Student: The target is a TrfB-related DNA-binding protein from Bacillales: MGAVAIDVNANERKLEVMFPMDTKEGVETFLEHYTYLKELMYFSGDYDALIMVIDFEDAFDNCGLTVAERLIIQKVFIEDMKRVDIAKELGVTKQTVQNWSNRSIEKIAKYYKEVEESE

The starting binder is a nanobody: QVQLVETGGGLVQPGGSLKLSCAASGSTFSFIAMGWYRQAPGKQRELVATMIGDSTTRSEDSVKGRFTISRDNAKNTVYLQMNSLKPEDTAVYYCNARRRFPVSIKYWGQGTQVTVSS

Where do they meet?

Tutor: The nanobody sits against a largely helical surface, where the target's hydrophobic L50, I51, M52 and I54 lie among the acidic D48, D55 and D58. All three binder CDR loops take part. Numbering runs sequentially along each chain, with no antibody scheme. All structures and effects on binding described here are computed predictions, not laboratory measurements.

Student: Taking the parent to be the best design so far, what does the first round show, with A to F at position 33 in CDR1?

Tutor: It is predicted to be harmful. The binder's A33 rests against target I51, whereas the phenylalanine variant cannot be placed reliably. A large ring may not fit where a methyl group does.

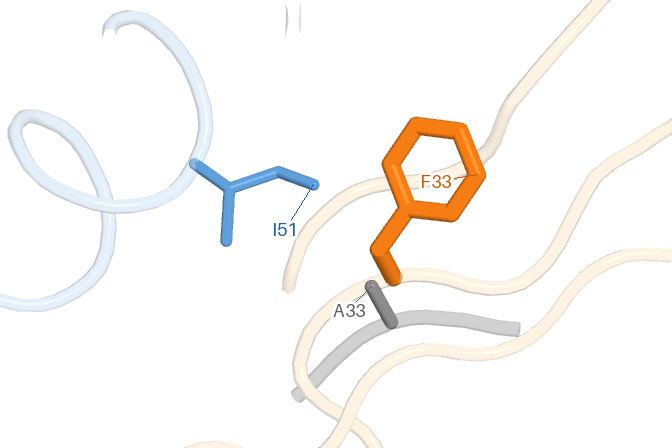
A to F at position 33 beside target I51, with the old side chain gray, the new one orange and the target's residues blue. Only one of the repeated predictions is pictured each time, with dashes for its possible hydrogen bonds; a bond that most other predictions lack is treated as absent in the text.

Student: What about R to Y at position 99, in CDR3?

Tutor: That variant is expected to be a weaker binder. The parent's R99 forms a salt bridge with target E119. Tyrosine's placement is uncertain, but a neutral ring cannot supply that charge pairing.

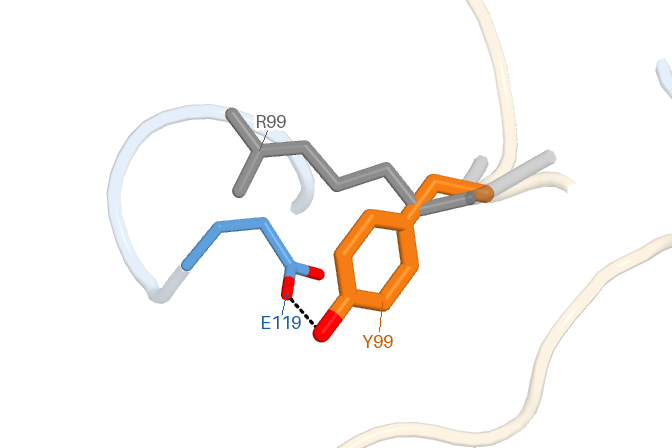
R to Y at position 99, with target E119.

Student: And F to R at position 101, in the same loop?

Tutor: The calculation disfavors it. The binder's F101 nestles among target F19, M21, M52, D55 and Y112. No dependable arrangement emerges for arginine, whose charge probably suits these mostly hydrophobic surroundings poorly.

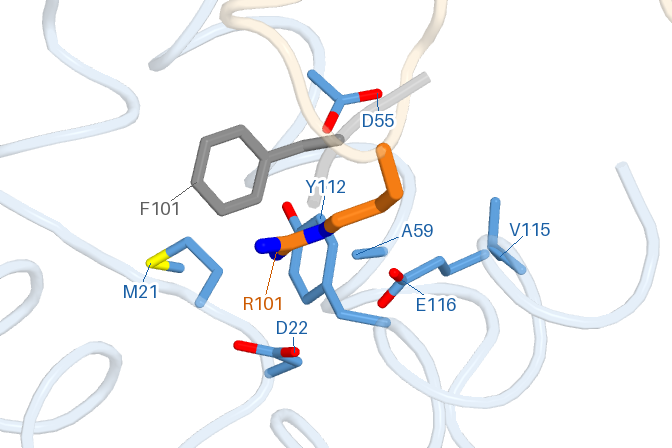
F to R at position 101, laid onto the parent's pose, with target residues including M21, D55 and Y112.

Student: How does R to N at position 100 fare?

Tutor: It comes out behind in the prediction. In the parent's CDR3, R100 makes salt bridges with target D55 and D58, hydrogen-bonds to Y111 and lies against V115. The variant's contacts are unresolved, but asparagine is short and neutral, so it likely lacks both the reach and the charge.

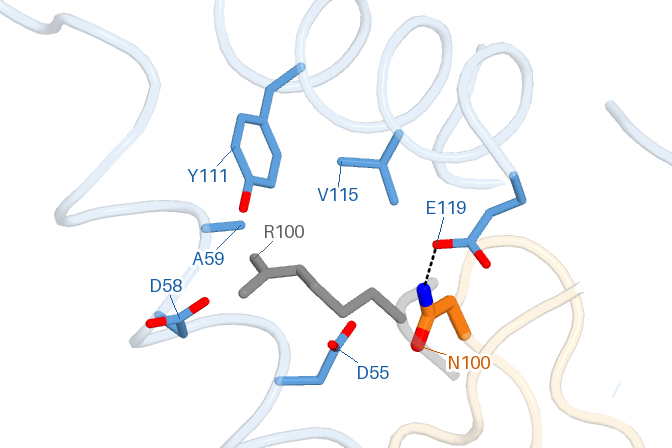
R to N at position 100, with target residues including D55, D58 and Y111.

Student: What happens with R to H at position 99?

Tutor: This substitution is disfavored too, and leaves the binding geometry uncertain. Histidine is mostly uncharged at neutral pH, so this result and the tyrosine one both suggest that a positive charge near target E119 matters.

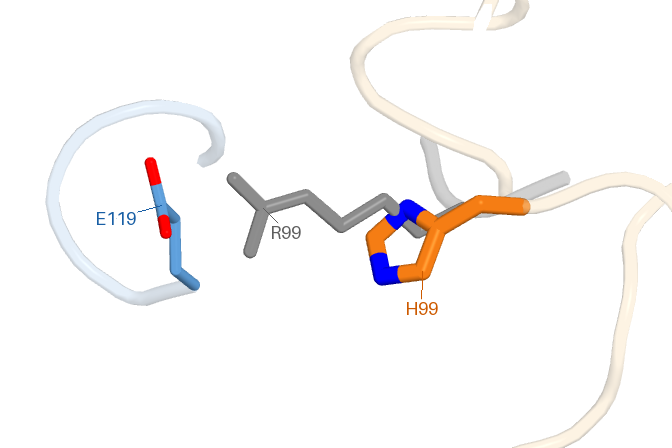
R to H at position 99, with target E119.

Student: What does S to I at position 59, in CDR2, do?

Tutor: It is predicted to be harmless, with no gain, so the parent stays. The binder's S59 only grazes target Y47, and there may be little to lose. The variant has no reliable placement to confirm that.

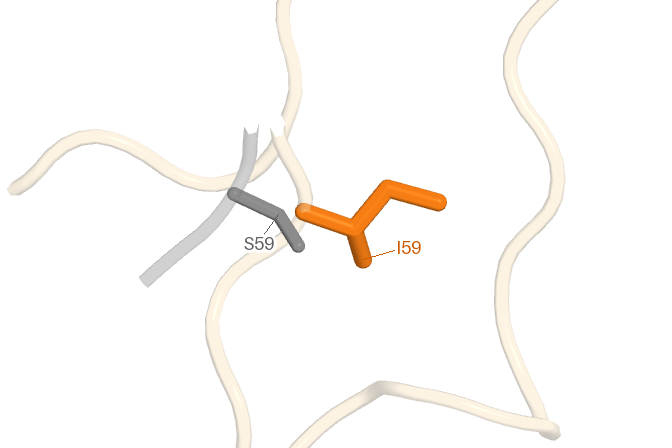
S to I at position 59, with no target residue close enough to be drawn.

Student: And S to E at position 59?

Tutor: It comes out about level with the parent and is not kept. Its contacts are also uncertain. Similar results for a hydrophobic and an acidic side chain suggest that this position contributes little.

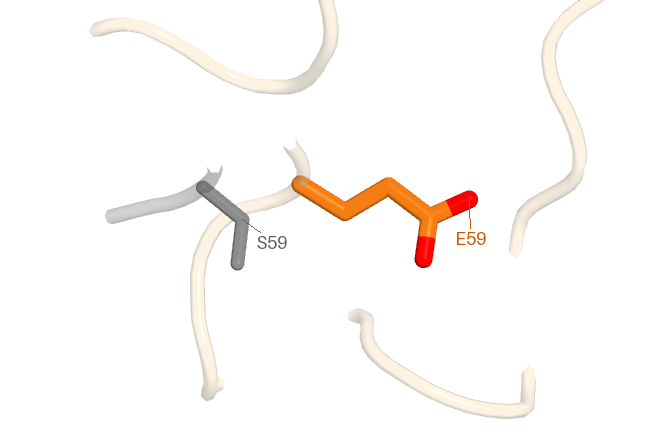
S to E at position 59, with no target residue near enough to show.

Student: How about I to M at position 52, also in CDR2?

Tutor: A weaker binder is expected. The parent's I52 fits against target L50, I51 and I54, while the methionine variant finds no convincing fit. Both side chains are hydrophobic, so the patch may prefer isoleucine's compact, branched shape to a flexible chain.

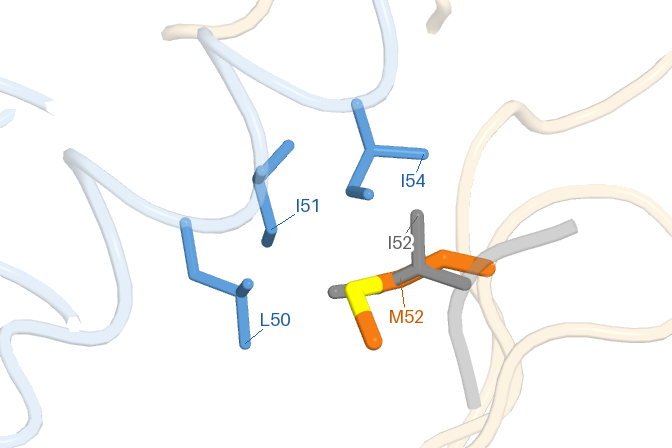
I to M at position 52, with target L50, I51 and I54.

Student: What comes of R to D at position 100?

Tutor: It is predicted to be harmful. The arginine that pairs with target D55 and D58 gives way to another acid. Repulsion is a reasonable inference, though there is no trustworthy structure of the variant to show it.

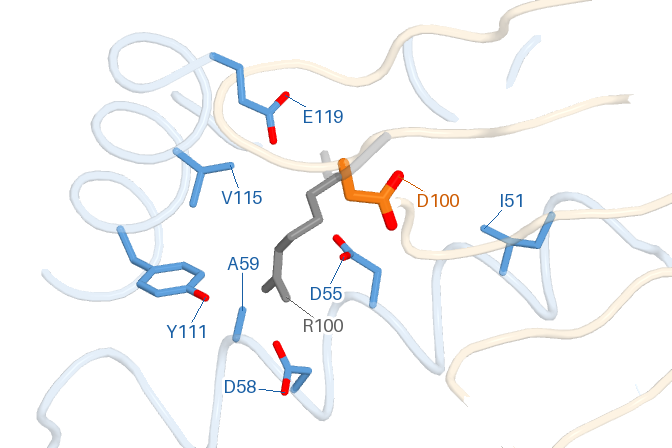
R to D at position 100, laid onto the parent's pose, with target residues including D55 and D58.

Student: And I to K at position 32, in CDR1?

Tutor: That comes out behind in the prediction. The binder's I32 leans on target I51 and D55. Lysine might seem a good partner for D55, but no reliable arrangement appears, and losing hydrophobic contact with I51 may outweigh any attraction.

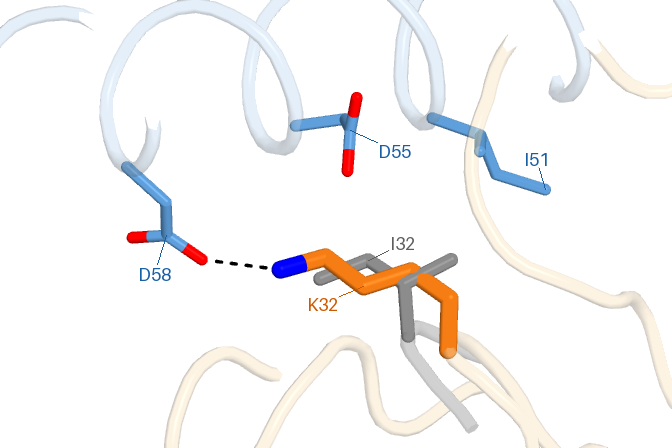
I to K at position 32, with target I51, D55 and D58.

Student: What about K to E at position 106, in CDR3?

Tutor: This variant is expected to be a far stronger binder, and it becomes the parent. The old K106 forms a salt bridge with target D48. E106 instead pairs with target R13, hydrogen-bonds to it backbone to backbone, and rests against L15. Elsewhere, binder R100 gains packing against target D55 and a hydrogen bond to its backbone. The charge reversal plausibly helps CDR3 line up along the target's strand, so giving up an existing salt bridge can pay.

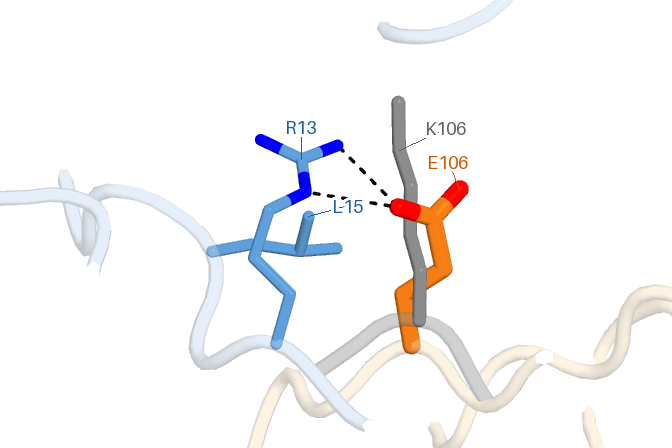
K to E at position 106, with the old binder laid onto the new pose beside target R13 and L15.

Student: On that parent, what does R to E at position 100 do?

Tutor: The calculation strongly disfavors it. The parent's R100 still bridges to target D55 and D58, and the glutamate variant cannot be positioned with confidence. Asparagine, aspartate and glutamate all remove the positive charge, which points to its value beside these acids.

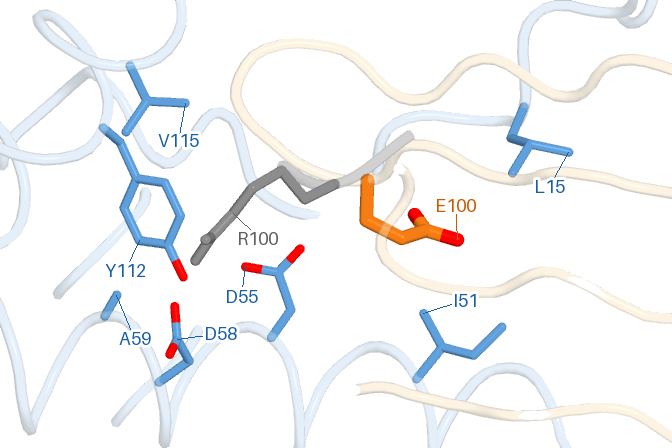
R to E at position 100, laid onto the parent's pose, with target residues including D55, D58 and V115.

Student: How does R to P at position 58, in CDR2, turn out?

Tutor: It falls far behind in the prediction. In this parent, R58 lies against target L50; with proline the interface is unresolved. Proline removes the long side chain and may also distort the binder's backbone.

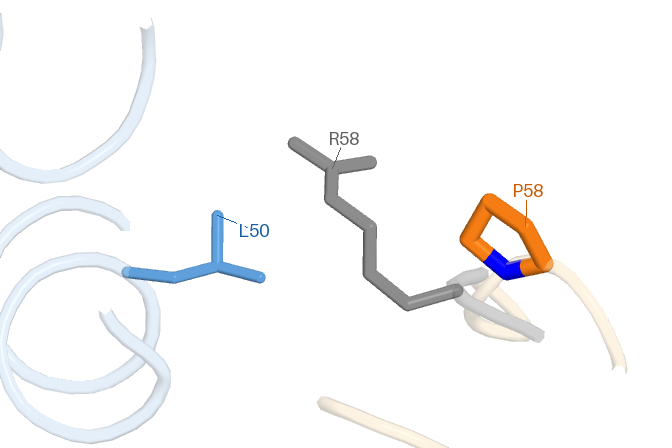
R to P at position 58, with target L50.

Student: And R to V at position 58?

Tutor: A much weaker binder is expected here too, with no settled placement. Backbone strain from proline therefore cannot explain both rounds. Valine is hydrophobic, but perhaps too short to reach target L50 as arginine does.

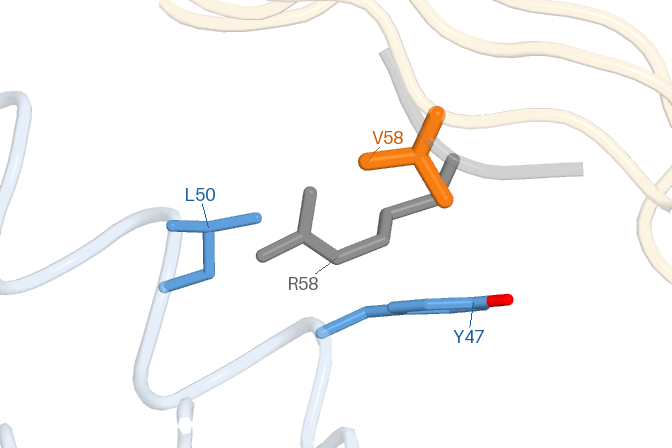
R to V at position 58, with target Y47 and L50.

Student: What is the result of S to K at position 104, in CDR3?

Tutor: It is predicted to be harmless but no better, so serine stays. Either residue makes a backbone hydrogen bond with the backbone of target L15. Lysine adds packing on target L15 and V17, while binder V103 gains contact with target E116, and binder E106 with target R13. These additions bring no clear benefit; the backbone bond may be what counts.

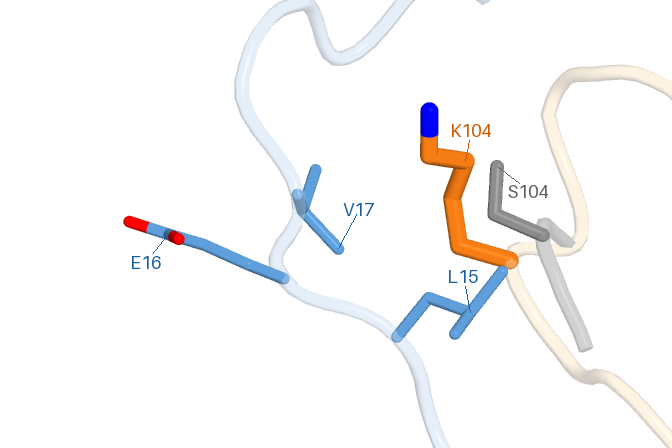
S to K at position 104, with target L15, E16 and V17.

Student: What about R to H at position 58?

Tutor: It is disfavored by the calculation, though less severely than proline or valine. Where arginine lies against target L50, histidine only brushes it. All three replacements are shorter and largely uncharged, so reach or charge may matter, but the L50 contact alone hardly explains the size of the losses.

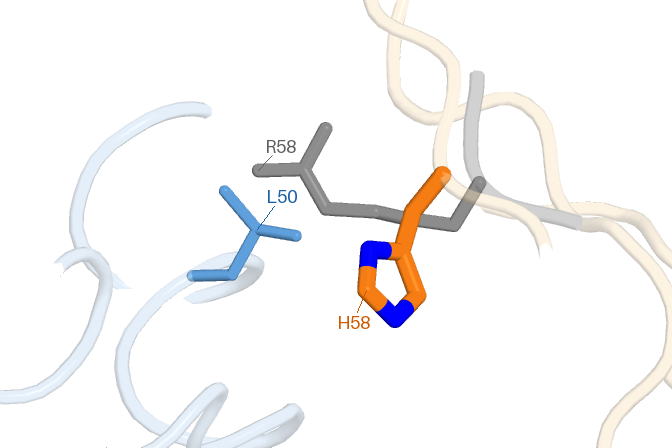
R to H at position 58, with target L50.

Student: And F to G at position 101?

Tutor: That is predicted to be very harmful. The parent's F101 sits among target M21, M52, D55 and Y112, and its backbone hydrogen-bonds to D55. Glycine merely skims D55, Y112 and V115. Binder R99 also loses its salt bridge to target E119, and R100 loses its packing on D55 and its hydrogen bond to that residue's backbone, although binder S104 gains packing on target L15. The ring seems both to fill a pocket and to steady its neighbours.

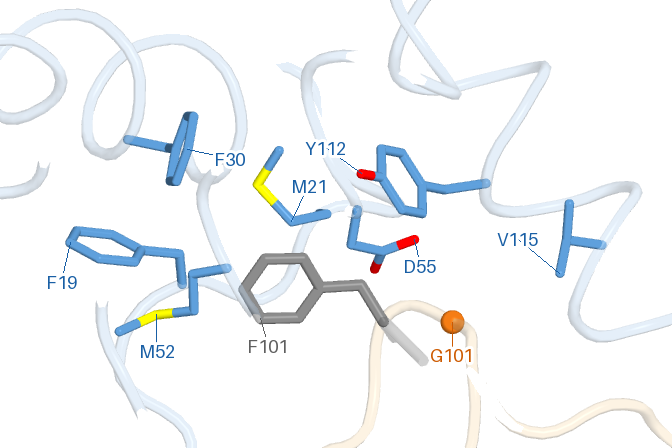
F to G at position 101, with target residues including M21, M52, D55 and Y112.

Student: How does I to L at position 105, in CDR3, fare?

Tutor: It comes out ahead in the prediction and becomes the parent. The binder's I105 scarcely reaches target E12, R13 and K14, whereas L105 settles against K14. Moving the branch point outward probably lets leucine meet the hydrocarbon part of that lysine.

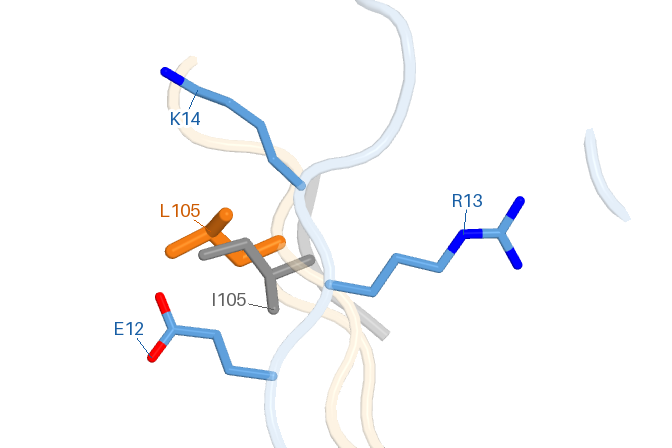
I to L at position 105, with target E12, R13 and K14.

Student: Which design is best overall?

Tutor: The one carrying K to E at position 106 and I to L at position 105. It is expected to be a far stronger binder than the start, with moderate confidence in its modelled interface. Its sequence is: QVQLVETGGGLVQPGGSLKLSCAASGSTFSFIAMGWYRQAPGKQRELVATMIGDSTTRSEDSVKGRFTISRDNAKNTVYLQMNSLKPEDTAVYYCNARRRFPVSLEYWGQGTQVTVSS

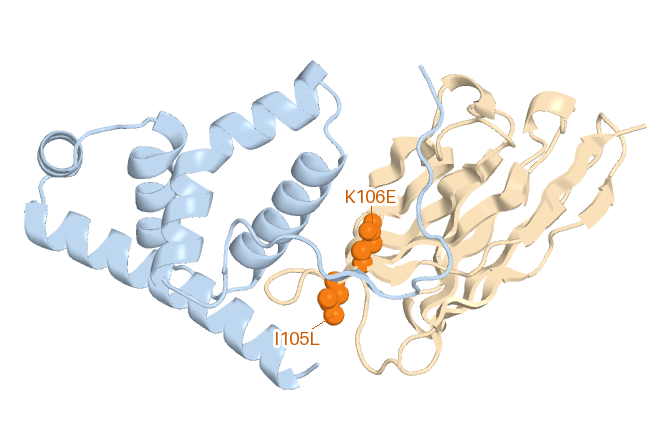
The whole final complex, with the target pale blue, the binder pale orange and the substituted L105 and E106 side chains as orange spheres.

Student: So what does this target want from a binder?

Tutor: The predictions favor a CDR3 that engages both the target's helices and its strand. On the helical side, that means a large hydrophobic ring at binder position 101 for target M21, M52 and Y112, arginine at 100 for D55 and D58, and arginine at 99 for E119. Along the strand, they favor glutamate at 106 for target R13 and leucine at 105 against K14, with backbone pairing from binder positions 104 and 106.

Outside CDR3, they favor keeping the binder's hydrophobic I32, small A33 and branched I52 around target I51, along with the long arginine at 58, which in the final model hydrogen-bonds to the backbone of target G45. Positions 59 and 104 tolerate the substitutions tried.

The calculation argues against bulk at 33, charge at 32 or 101, glycine at 101, methionine at 52, shorter side chains at 58, and losing the positive charge at 99 or 100. Charge is best matched locally, positive toward the target's acidic residues and negative beside its R13.